# A minibinder against mycothiol acetyltransferase

Target, mycothiol acetyltransferase from Micrococcales: MRTATVADLAAVERVEQAAERSVQIESVRAAILDPGRTVVVAVVDGEVVGWAKTHLYPDADGPAPAGHYLGGVTVAPEHRRQGVGAALTEARLAWLAPRTAAVHYLVNAANTASIELHRRWGFREVARASSFHRVPFAGGVGLLMTADLRPGVSVS

Starting minibinder, 70 residues: SILDKMDLKNFEGEVEKLMNKLAKEMSGPELKKFLEQLLKQLAEKTDMSNDNYEDMKAFYMKKYKDKFSR

A model of the two together, with the target as the first chain:
Amino acid sequence: MRTATVADLAAVERVEQAAERSVQIESVRAAILDPGRTVVVAVVDGEVVGWAKTHLYPDADGPAPAGHYLGGVTVAPEHRRQGVGAALTEARLAWLAPRTAAVHYLVNAANTASIELHRRWGFREVARASSFHRVPFAGGVGLLMTADLRPGVSVS
Amino acid sequence: SILDKMDLKNFEGEVEKLMNKLAKEMSGPELKKFLEQLLKQLAEKTDMSNDNYEDMKAFYMKKYKDKFSR
């Protein structure tokens, strides 16, 4: 795991294409250059095989607090189920820990696998709504999860 | 972009209106491609988690499956 640089943009696009997604390259560039955000890459045998980012909302939006959020994670299909996604999440949390007391995560309330997985890092449900920061959810119910990053407070 | 004109708090309702309109103007394959691009743009604009994006994609691809087969 390492912090992304602008030299990684072509590799990020390649990973997105392999995962049958697309990305606005300027959005990723902006995230890489923003001191309030991190973009991390997973490298296996000299190749980028996954990437992830954080997002920072400067203002609250109803029940959704201002602050740091886990953003998108993409892992190339052939490298899935090998701990790459977890390692990307742990790298983002390690970057956030000295910078903020809390981190947030938005997930569909029906996605029990993701909800259970994120409890591993101390995420707990704090609200339900049809949207948070204008992020919608399939079926109309989203979950705001929050993890406390202060030392000695987190419980798995 | 079309997302700037949508009420994202009622995204499902906005998509339903749009799909019903466009189904009269596009082939099934064209409609599927349009929706795929719309969902990709939404995920990017809202910086949504990968898990949420996959849930959205699965939901809408299933919901409009019959329209895509035309």

The site combines a target loop around Val135, Pro136, Phe137 and Ala138, which offers nonpolar surface and backbone groups, with a polar region that includes Arg21, Arg37, Lys53 and His55. At the start, binder Phe11, Leu42, Asn52, Met56 and Phe59 lie against the loop, while binder Asp47 and Asn50 reach the polar region.

All structures and binding effects described here are computed, not measured. Each round makes one or more swaps in the template, the best binder so far, and is judged against it.

## Around target Pro136

Round 1 combines Leu42Ile in helix 2 with Glu54Arg in helix 3, and predicted binding deteriorates sharply. In the template, Leu42 rests on target Pro136 and Glu54 grazes target Arg21. The variant cannot be placed reliably. Repulsion between the arginines is plausible, but neither swap is tested separately.

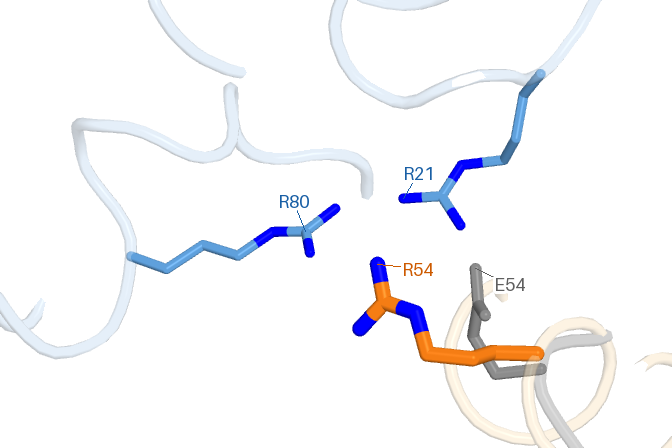
Glu54Arg, with the variant laid onto the template's pose, shows the old side chain in gray, the new one in orange, and target Arg21 and Arg80 in blue. The close-ups each come from a single predicted structure, whose polar contacts are dashed; some don't hold up in repeat predictions, and the text doesn't count them.

In round 2, Leu42Phe disfavors binding in the model. The ring settles against target Arg134 instead of Pro136, the binder shifts, and its Leu8, Phe11 and Glu44 lose packing contacts. Phenylalanine seems too bulky for the space leucine occupies.

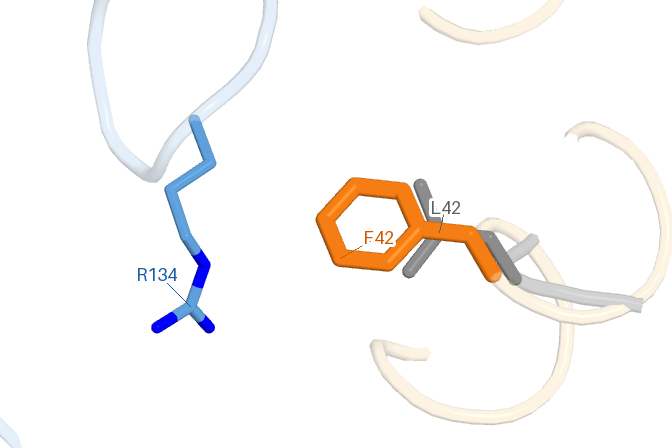
Leu42Phe is shown beside target Arg134, with the old binder laid onto the new pose.

With Leu42Ala in round 3, predicted binding appears diminished. Alanine keeps no stable contact with the target, which suggests that this position needs enough nonpolar side chain to reach target Pro136.

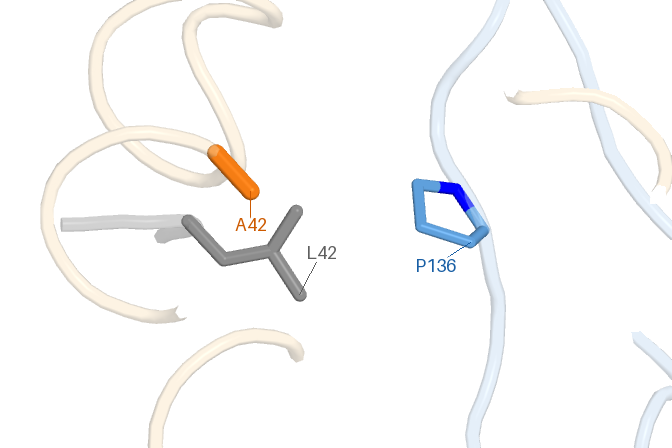
Leu42Ala is shown with target Pro136.

Round 4 puts Asn52Phe into helix 3, which greatly loosens modelled binding. Asn52 donates a hydrogen bond to the backbone of target Pro136 and lies against Phe137, whereas the variant has no dependable pose. A phenyl ring cannot make that bond, a likely part of the cost.

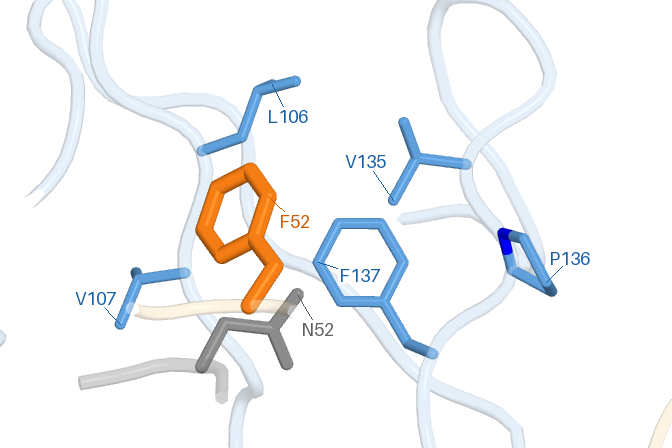
Asn52Phe is shown among target Leu106, Val107, Val135, Pro136 and Phe137.

For round 5, the model estimates that Phe11Trp in helix 1 leaves binding about the same. Either ring covers target Pro136, so the larger one apparently adds little, even with a new backbone hydrogen bond from binder Asn50 to target Arg21. The starting design remains the template.

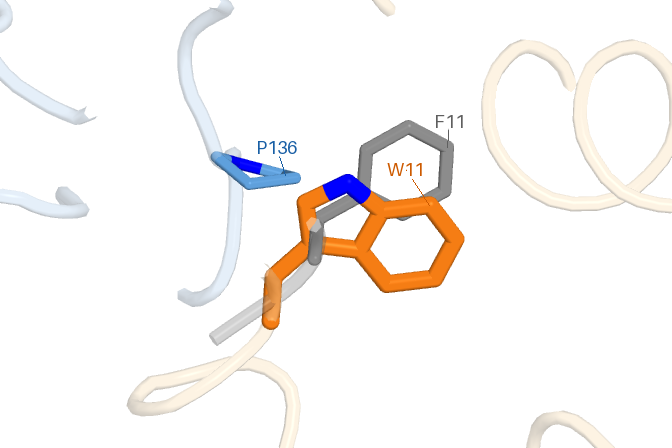
Phe11Trp is shown with target Pro136.

## The junction of binder helices 2 and 3

With Asn50Pro in round 6, affinity is expected to increase. Asn50 hydrogen-bonds to target Arg21 and the backbone of Val73; proline gives up those bonds and packs against Arg21, while binder Asp47 gains a hydrogen bond to target Ser27. Proline often suits the start of a helix, and here it may steady both helix 3 and the preceding loop. Pro50 joins the template.

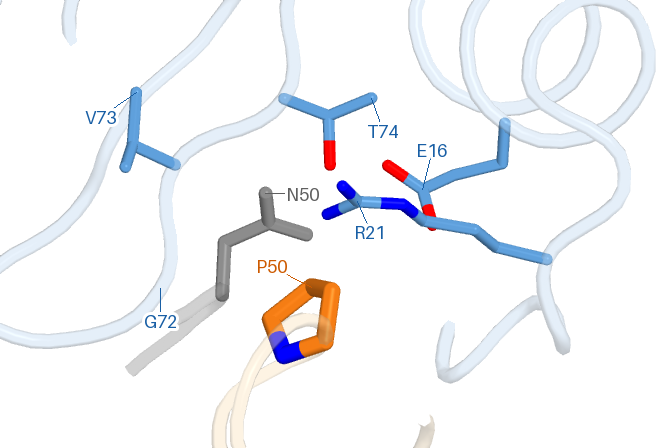
Asn50Pro is shown with target Glu16, Arg21, Gly72, Val73 and Thr74.

Round 7 pairs Glu12Asp in helix 1 with Thr46Ser in helix 2, and computed binding deteriorates. Residue 12 still only brushes the target near Gly139, and Ser46 keeps threonine's contact with target Val135. Binder Met48 loses its packing against target Pro136, although binder Lys45 is no longer near the like charge of target Arg134. Threonine's methyl group may support local packing, but the two swaps cannot be separated.

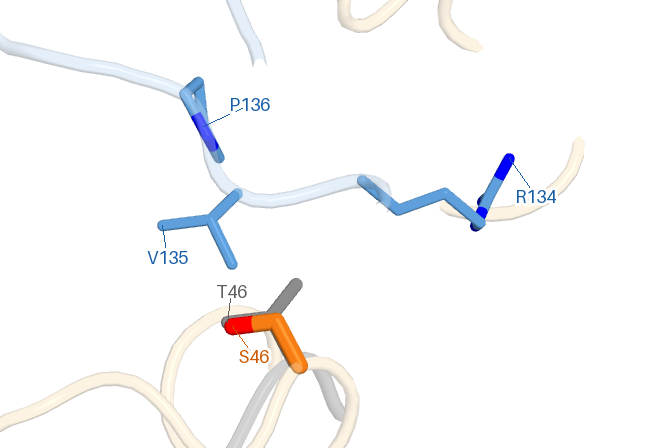
Thr46Ser is shown with target Arg134, Val135 and Pro136.

In round 8, Ser49Ile in the connecting loop strongly disfavors predicted binding. Serine scarcely reaches target Gly72, while isoleucine presses against Gly72 and Tyr105. The added contact does not explain the loss; a bulky, branched residue may strain this turn.

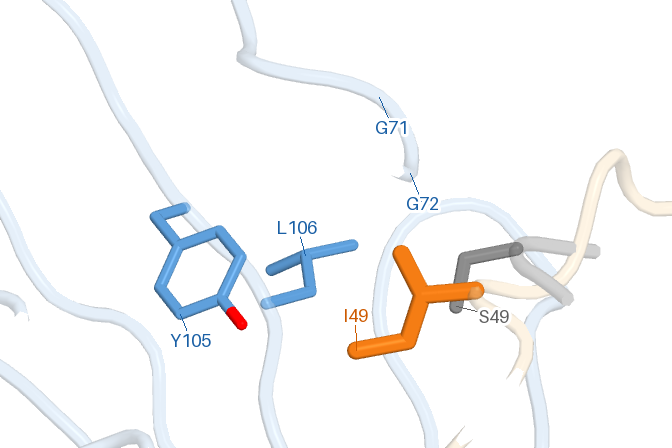
Ser49Ile is shown with target Gly71, Gly72, Tyr105 and Leu106.

## The target's basic patch and the loop around Gly139

With Leu42Thr, Asp47Tyr, Asn52Phe and Phe59Leu in round 9, modelled binding appears greatly diminished. No reliable pose emerges. In the template, binder Asp47 forms salt bridges with target Arg37 and Lys53, which neutral tyrosine cannot do, and Phe59 covers target Ala138 and Gly139. Asn52Phe is already damaging alone, so the share of the other swaps is unknown.

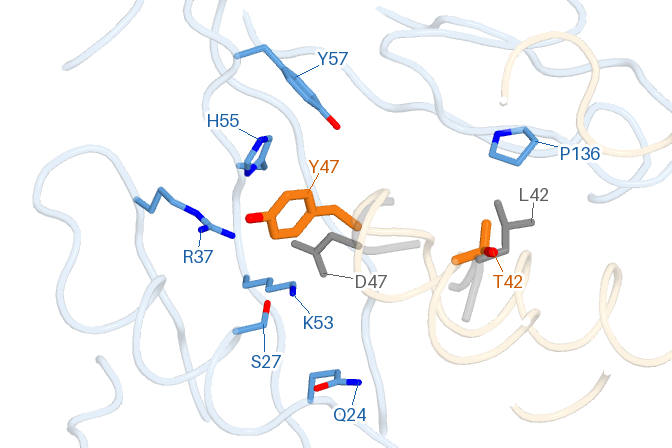
Asp47Tyr and Leu42Thr are shown with target residues including Arg37, Lys53, His55 and Pro136.

Round 10 introduces Glu12Gln, Leu42Glu, Tyr53Ser and Phe59Tyr, which together greatly loosen predicted binding. Again the binder cannot be placed with confidence. Its Glu12 and Tyr53 make only glancing contacts in the template, whereas Leu42 and Phe59 sit against the target loop. A charge facing target Pro136 is one possible cause among several.

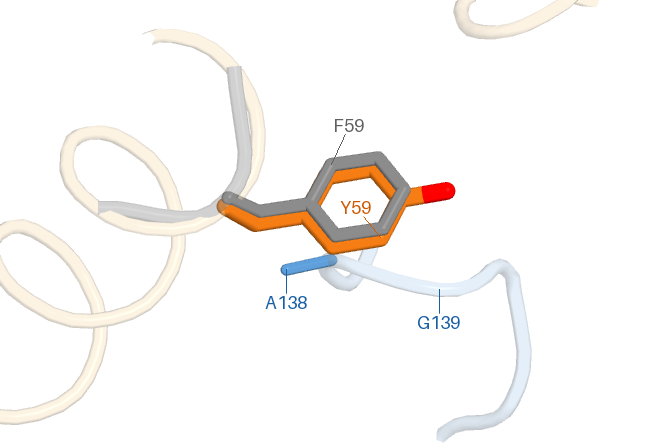
Phe59Tyr is shown with target Ala138 and Gly139, with the variant laid onto the template's pose.

For round 11, the model estimates that Glu12Asp, Leu42Ile, Lys45Arg and Asp47Glu together boost binding. Asp12 now hydrogen-bonds to the backbone of target Gly139, and Ile42 keeps the contact with target Pro136. Arg45 has no lasting target contact, so the close approach of Lys45 to target Arg134 is gone. Glu47 retains the salt bridges to target Arg37 and Lys53.

Elsewhere, binder Glu44 and Asp55 gain hydrogen bonds to target Ser22 and Asn111 respectively, and binder Glu54 replaces Asp51 as the partner of target Arg21. No single swap can take the credit, and all four enter the template. Glu12Asp and Leu42Ile both appear in earlier losing pairs, so a poor combination need not rule out its members.

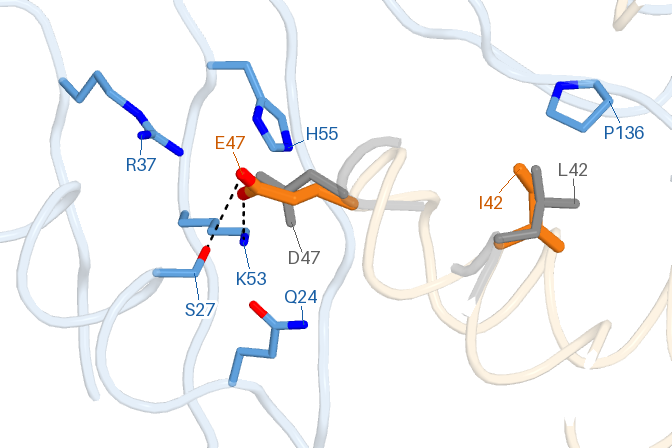
Asp47Glu and Leu42Ile are shown with target Gln24, Ser27, Arg37, Lys53, His55 and Pro136.

## Binder helix 3 between target Asn108 and Phe137

With Asn52Ser and Glu54Phe in round 12, affinity is expected to fall steeply. Ser52 loses the hydrogen bond to target Pro136 and the packing against Phe137, and merely skims Leu106. Phe54 trades a salt bridge with target Arg21 for a faint contact with Ala19. Binder Met56 also comes away from target Pro136 and Phe137. Either swap could be responsible.

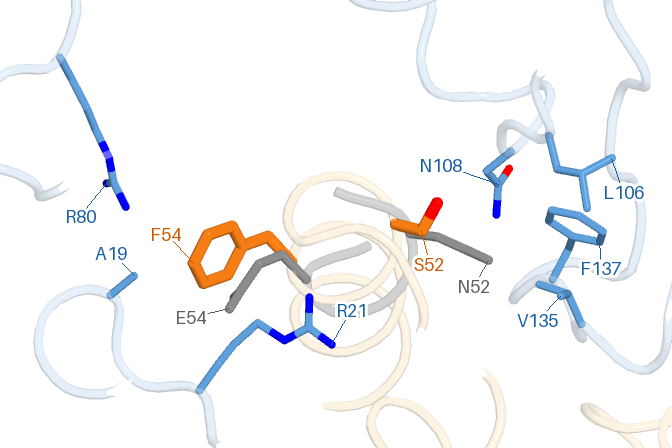
Asn52Ser and Glu54Phe are shown with target residues including Ala19, Arg21, Leu106 and Phe137.

After Asn52Asp in round 13, predicted binding deteriorates severely. Aspartate is about the size of asparagine but lacks its hydrogen-bond donor. It leaves target Pro136 and Phe137 to lie against Val107 and bond with Asn111 and the Asn108 backbone, while binder Glu54 and Asp55 lose their bonds to target Arg21 and Asn111. The new partners apparently do not make up for the old ones.

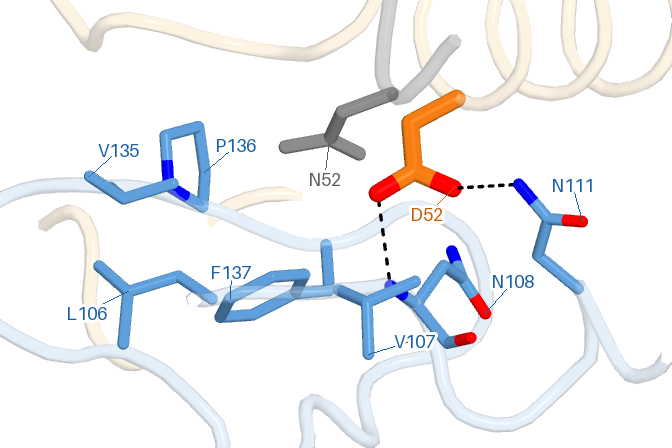
Asn52Asp is shown with target residues including Val107, Asn108, Asn111, Pro136 and Phe137.

In round 14, Asn52His with Asp55Gln favors binding in the model. Histidine can donate a hydrogen bond, and it preserves both the bond to target Pro136 and the contact with Phe137. Residue 55 moves from bonding with target Asn111 to resting on Asn108, and binder Glu54 loses its salt bridge to target Arg21. A ring that also carries a donor may suit position 52, though Gln55 could equally supply the gain. Both swaps are carried forward.

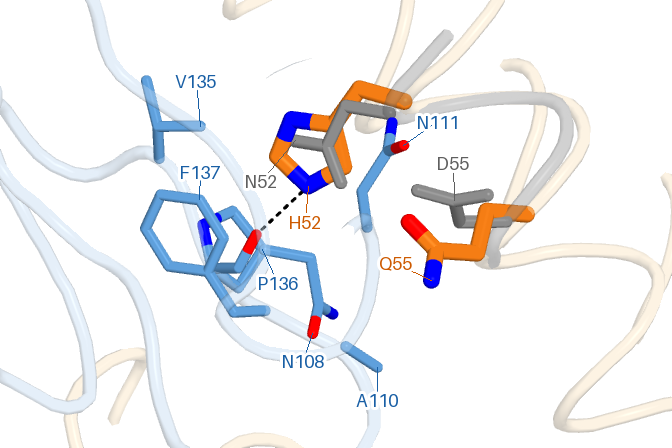
Asn52His and Asp55Gln are shown with target Asn108, Ala110, Asn111, Val135, Pro136 and Phe137.

## The binder's N-terminal loop and the central contacts

With Leu3Gln in round 15, computed binding appears essentially unaffected. Leu3 only grazes target Arg134 and glutamine finds no steady partner, consistent with a peripheral position. Binder Met56 loses contact with target Pro136 at no evident cost. The template keeps Leu3.

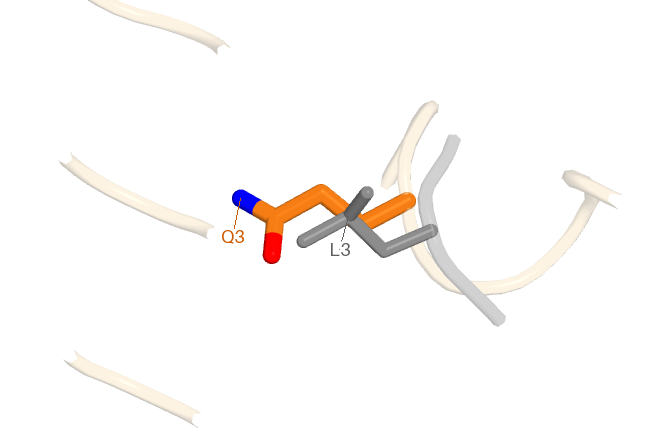
Leu3Gln is shown with no target residue near enough to draw.

Round 16 brings in Leu8Trp, Glu47Leu, Ser49Ile and Met56Val, which greatly loosen modelled binding. Leu47 packs among target His55, Tyr57, Tyr69 and Leu106 but forfeits the salt bridges to Arg37 and Lys53. Trp8 stays on target Arg134 and adds a backbone hydrogen bond to Ser131, Ile49 meets target Gly72, and Val56 falls short of target Pro136. Binder Asp12 also releases target Gly139. The lost charge may matter, but Ser49Ile is already very costly alone.

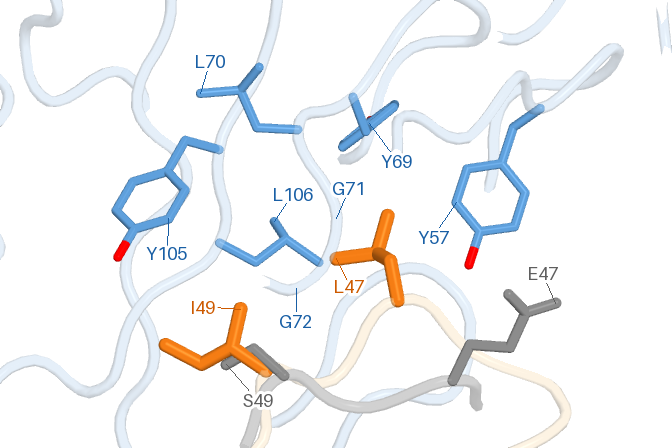
Glu47Leu and Ser49Ile are shown with target residues including Tyr57, Tyr69, Gly72 and Leu106.

For round 17, the model estimates that His52Asp diminishes binding. As in round 13, aspartate turns from target Pro136 and Phe137 toward Val107, Asn108 and Asn111. Binder Ile42 also loses target Pro136, and binder Glu47 its salt bridge to target Arg37. The repeat supports the inference that position 52 needs a donor.

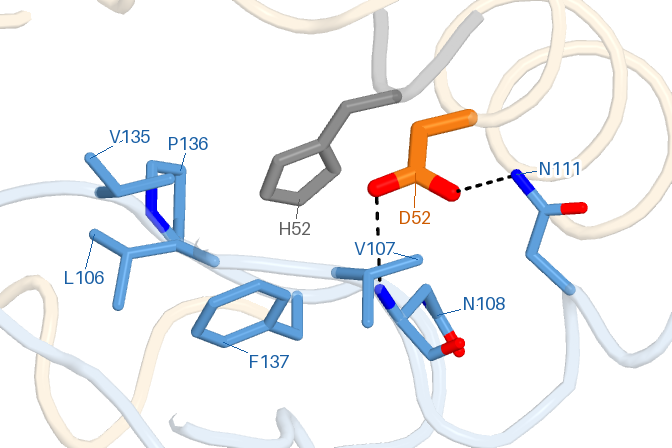
His52Asp is shown with target residues including Val107, Asn108, Asn111, Pro136 and Phe137.

With Leu8Phe and Glu47Asp in round 18, predicted affinity decreases. Phe8 keeps leucine's contact with target Arg134 and adds Pro136. Asp47 holds the salt bridges and hydrogen-bonds to target His55 instead of Ser27, but no longer packs against Lys53; binder Met56 slips off target Pro136. Glutamate's longer reach may fit better, although the swap at position 8 clouds the comparison.

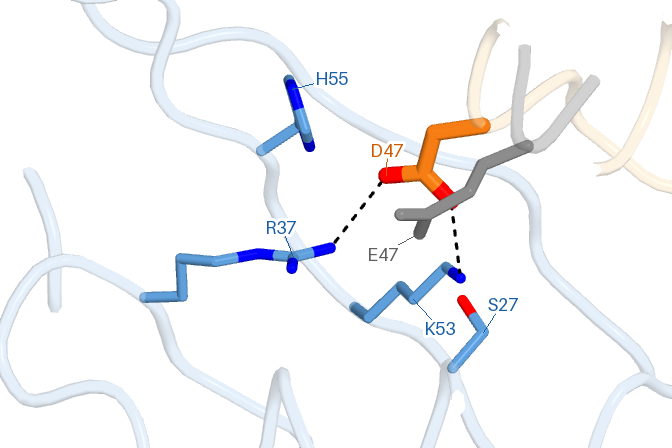
Glu47Asp is shown with target Ser27, Arg37, Lys53 and His55.

After Leu8Met and His52Phe in round 19, computed binding deteriorates sharply. Met8 touches target Pro136 as well as Arg134. Phe52 lies against target Val135 and Phe137 but lacks the hydrogen bond to Pro136, and new backbone bonds from binder Leu3 and Glu47 do not rescue the design. Read alongside round 4, this suggests that a ring alone is not enough at position 52, though Met8 may contribute to the loss.

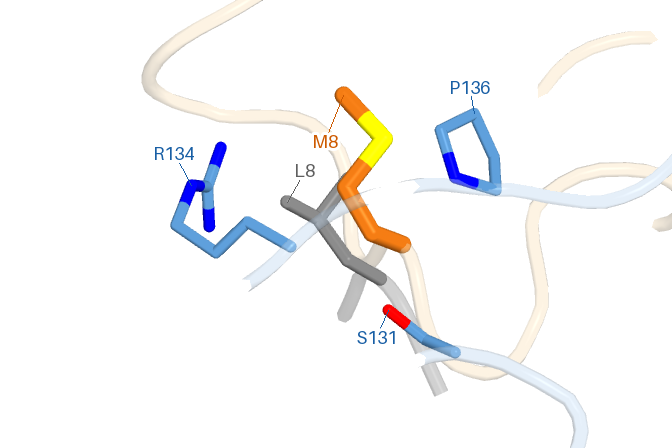
Leu8Met is shown with target Ser131, Arg134 and Pro136.

## The whole interface

The best design is the template from round 14: SILDKMDLKNFDGEVEKLMNKLAKEMSGPELKKFLEQLLKQIAERTEMSPDHYEQMKAFYMKKYKDKFSR

It carries Glu12Asp, Leu42Ile, Lys45Arg, Asp47Glu, Asn50Pro, Asn52His and Asp55Gln. Its predicted binding is far better than that of the starting design, and its interface is modelled with confidence.

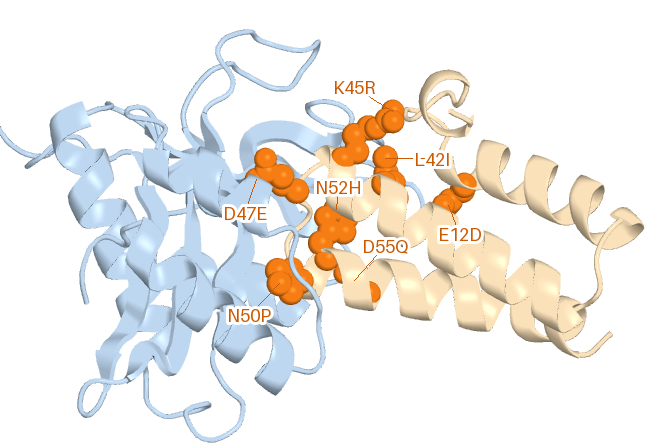
The final complex is shown with the target in pale blue, the binder in pale orange, and side chains that differ from the start as orange spheres.

The predictions favor a binder that surrounds the target's Pro136 loop with nonpolar side chains and also bonds to its backbone. The evidence is clearest at binder position 52, where histidine or asparagine donates a hydrogen bond to target Pro136 while lying against Phe137. Position 42 suits leucine or isoleucine, and position 11 accepts phenylalanine or tryptophan. In the best design, binder Leu8, Thr46, Met56, Phe59 and Tyr60 complete the packing and Asp12 bonds to target Gly139, though none of these is tested alone.

Across the site, the predictions favor an acid at binder position 47, possibly glutamate over aspartate, facing target Arg37 and Lys53; this rests on combined swaps. They also favor a small residue at 49 and proline at 50, the only swap that improves predicted binding when tested by itself.

They argue against aspartate or phenylalanine at binder position 52, alanine or phenylalanine at 42, and isoleucine at 49. Extra contact alone is a poor guide, since several variants find new partners on the target and still lose predicted affinity.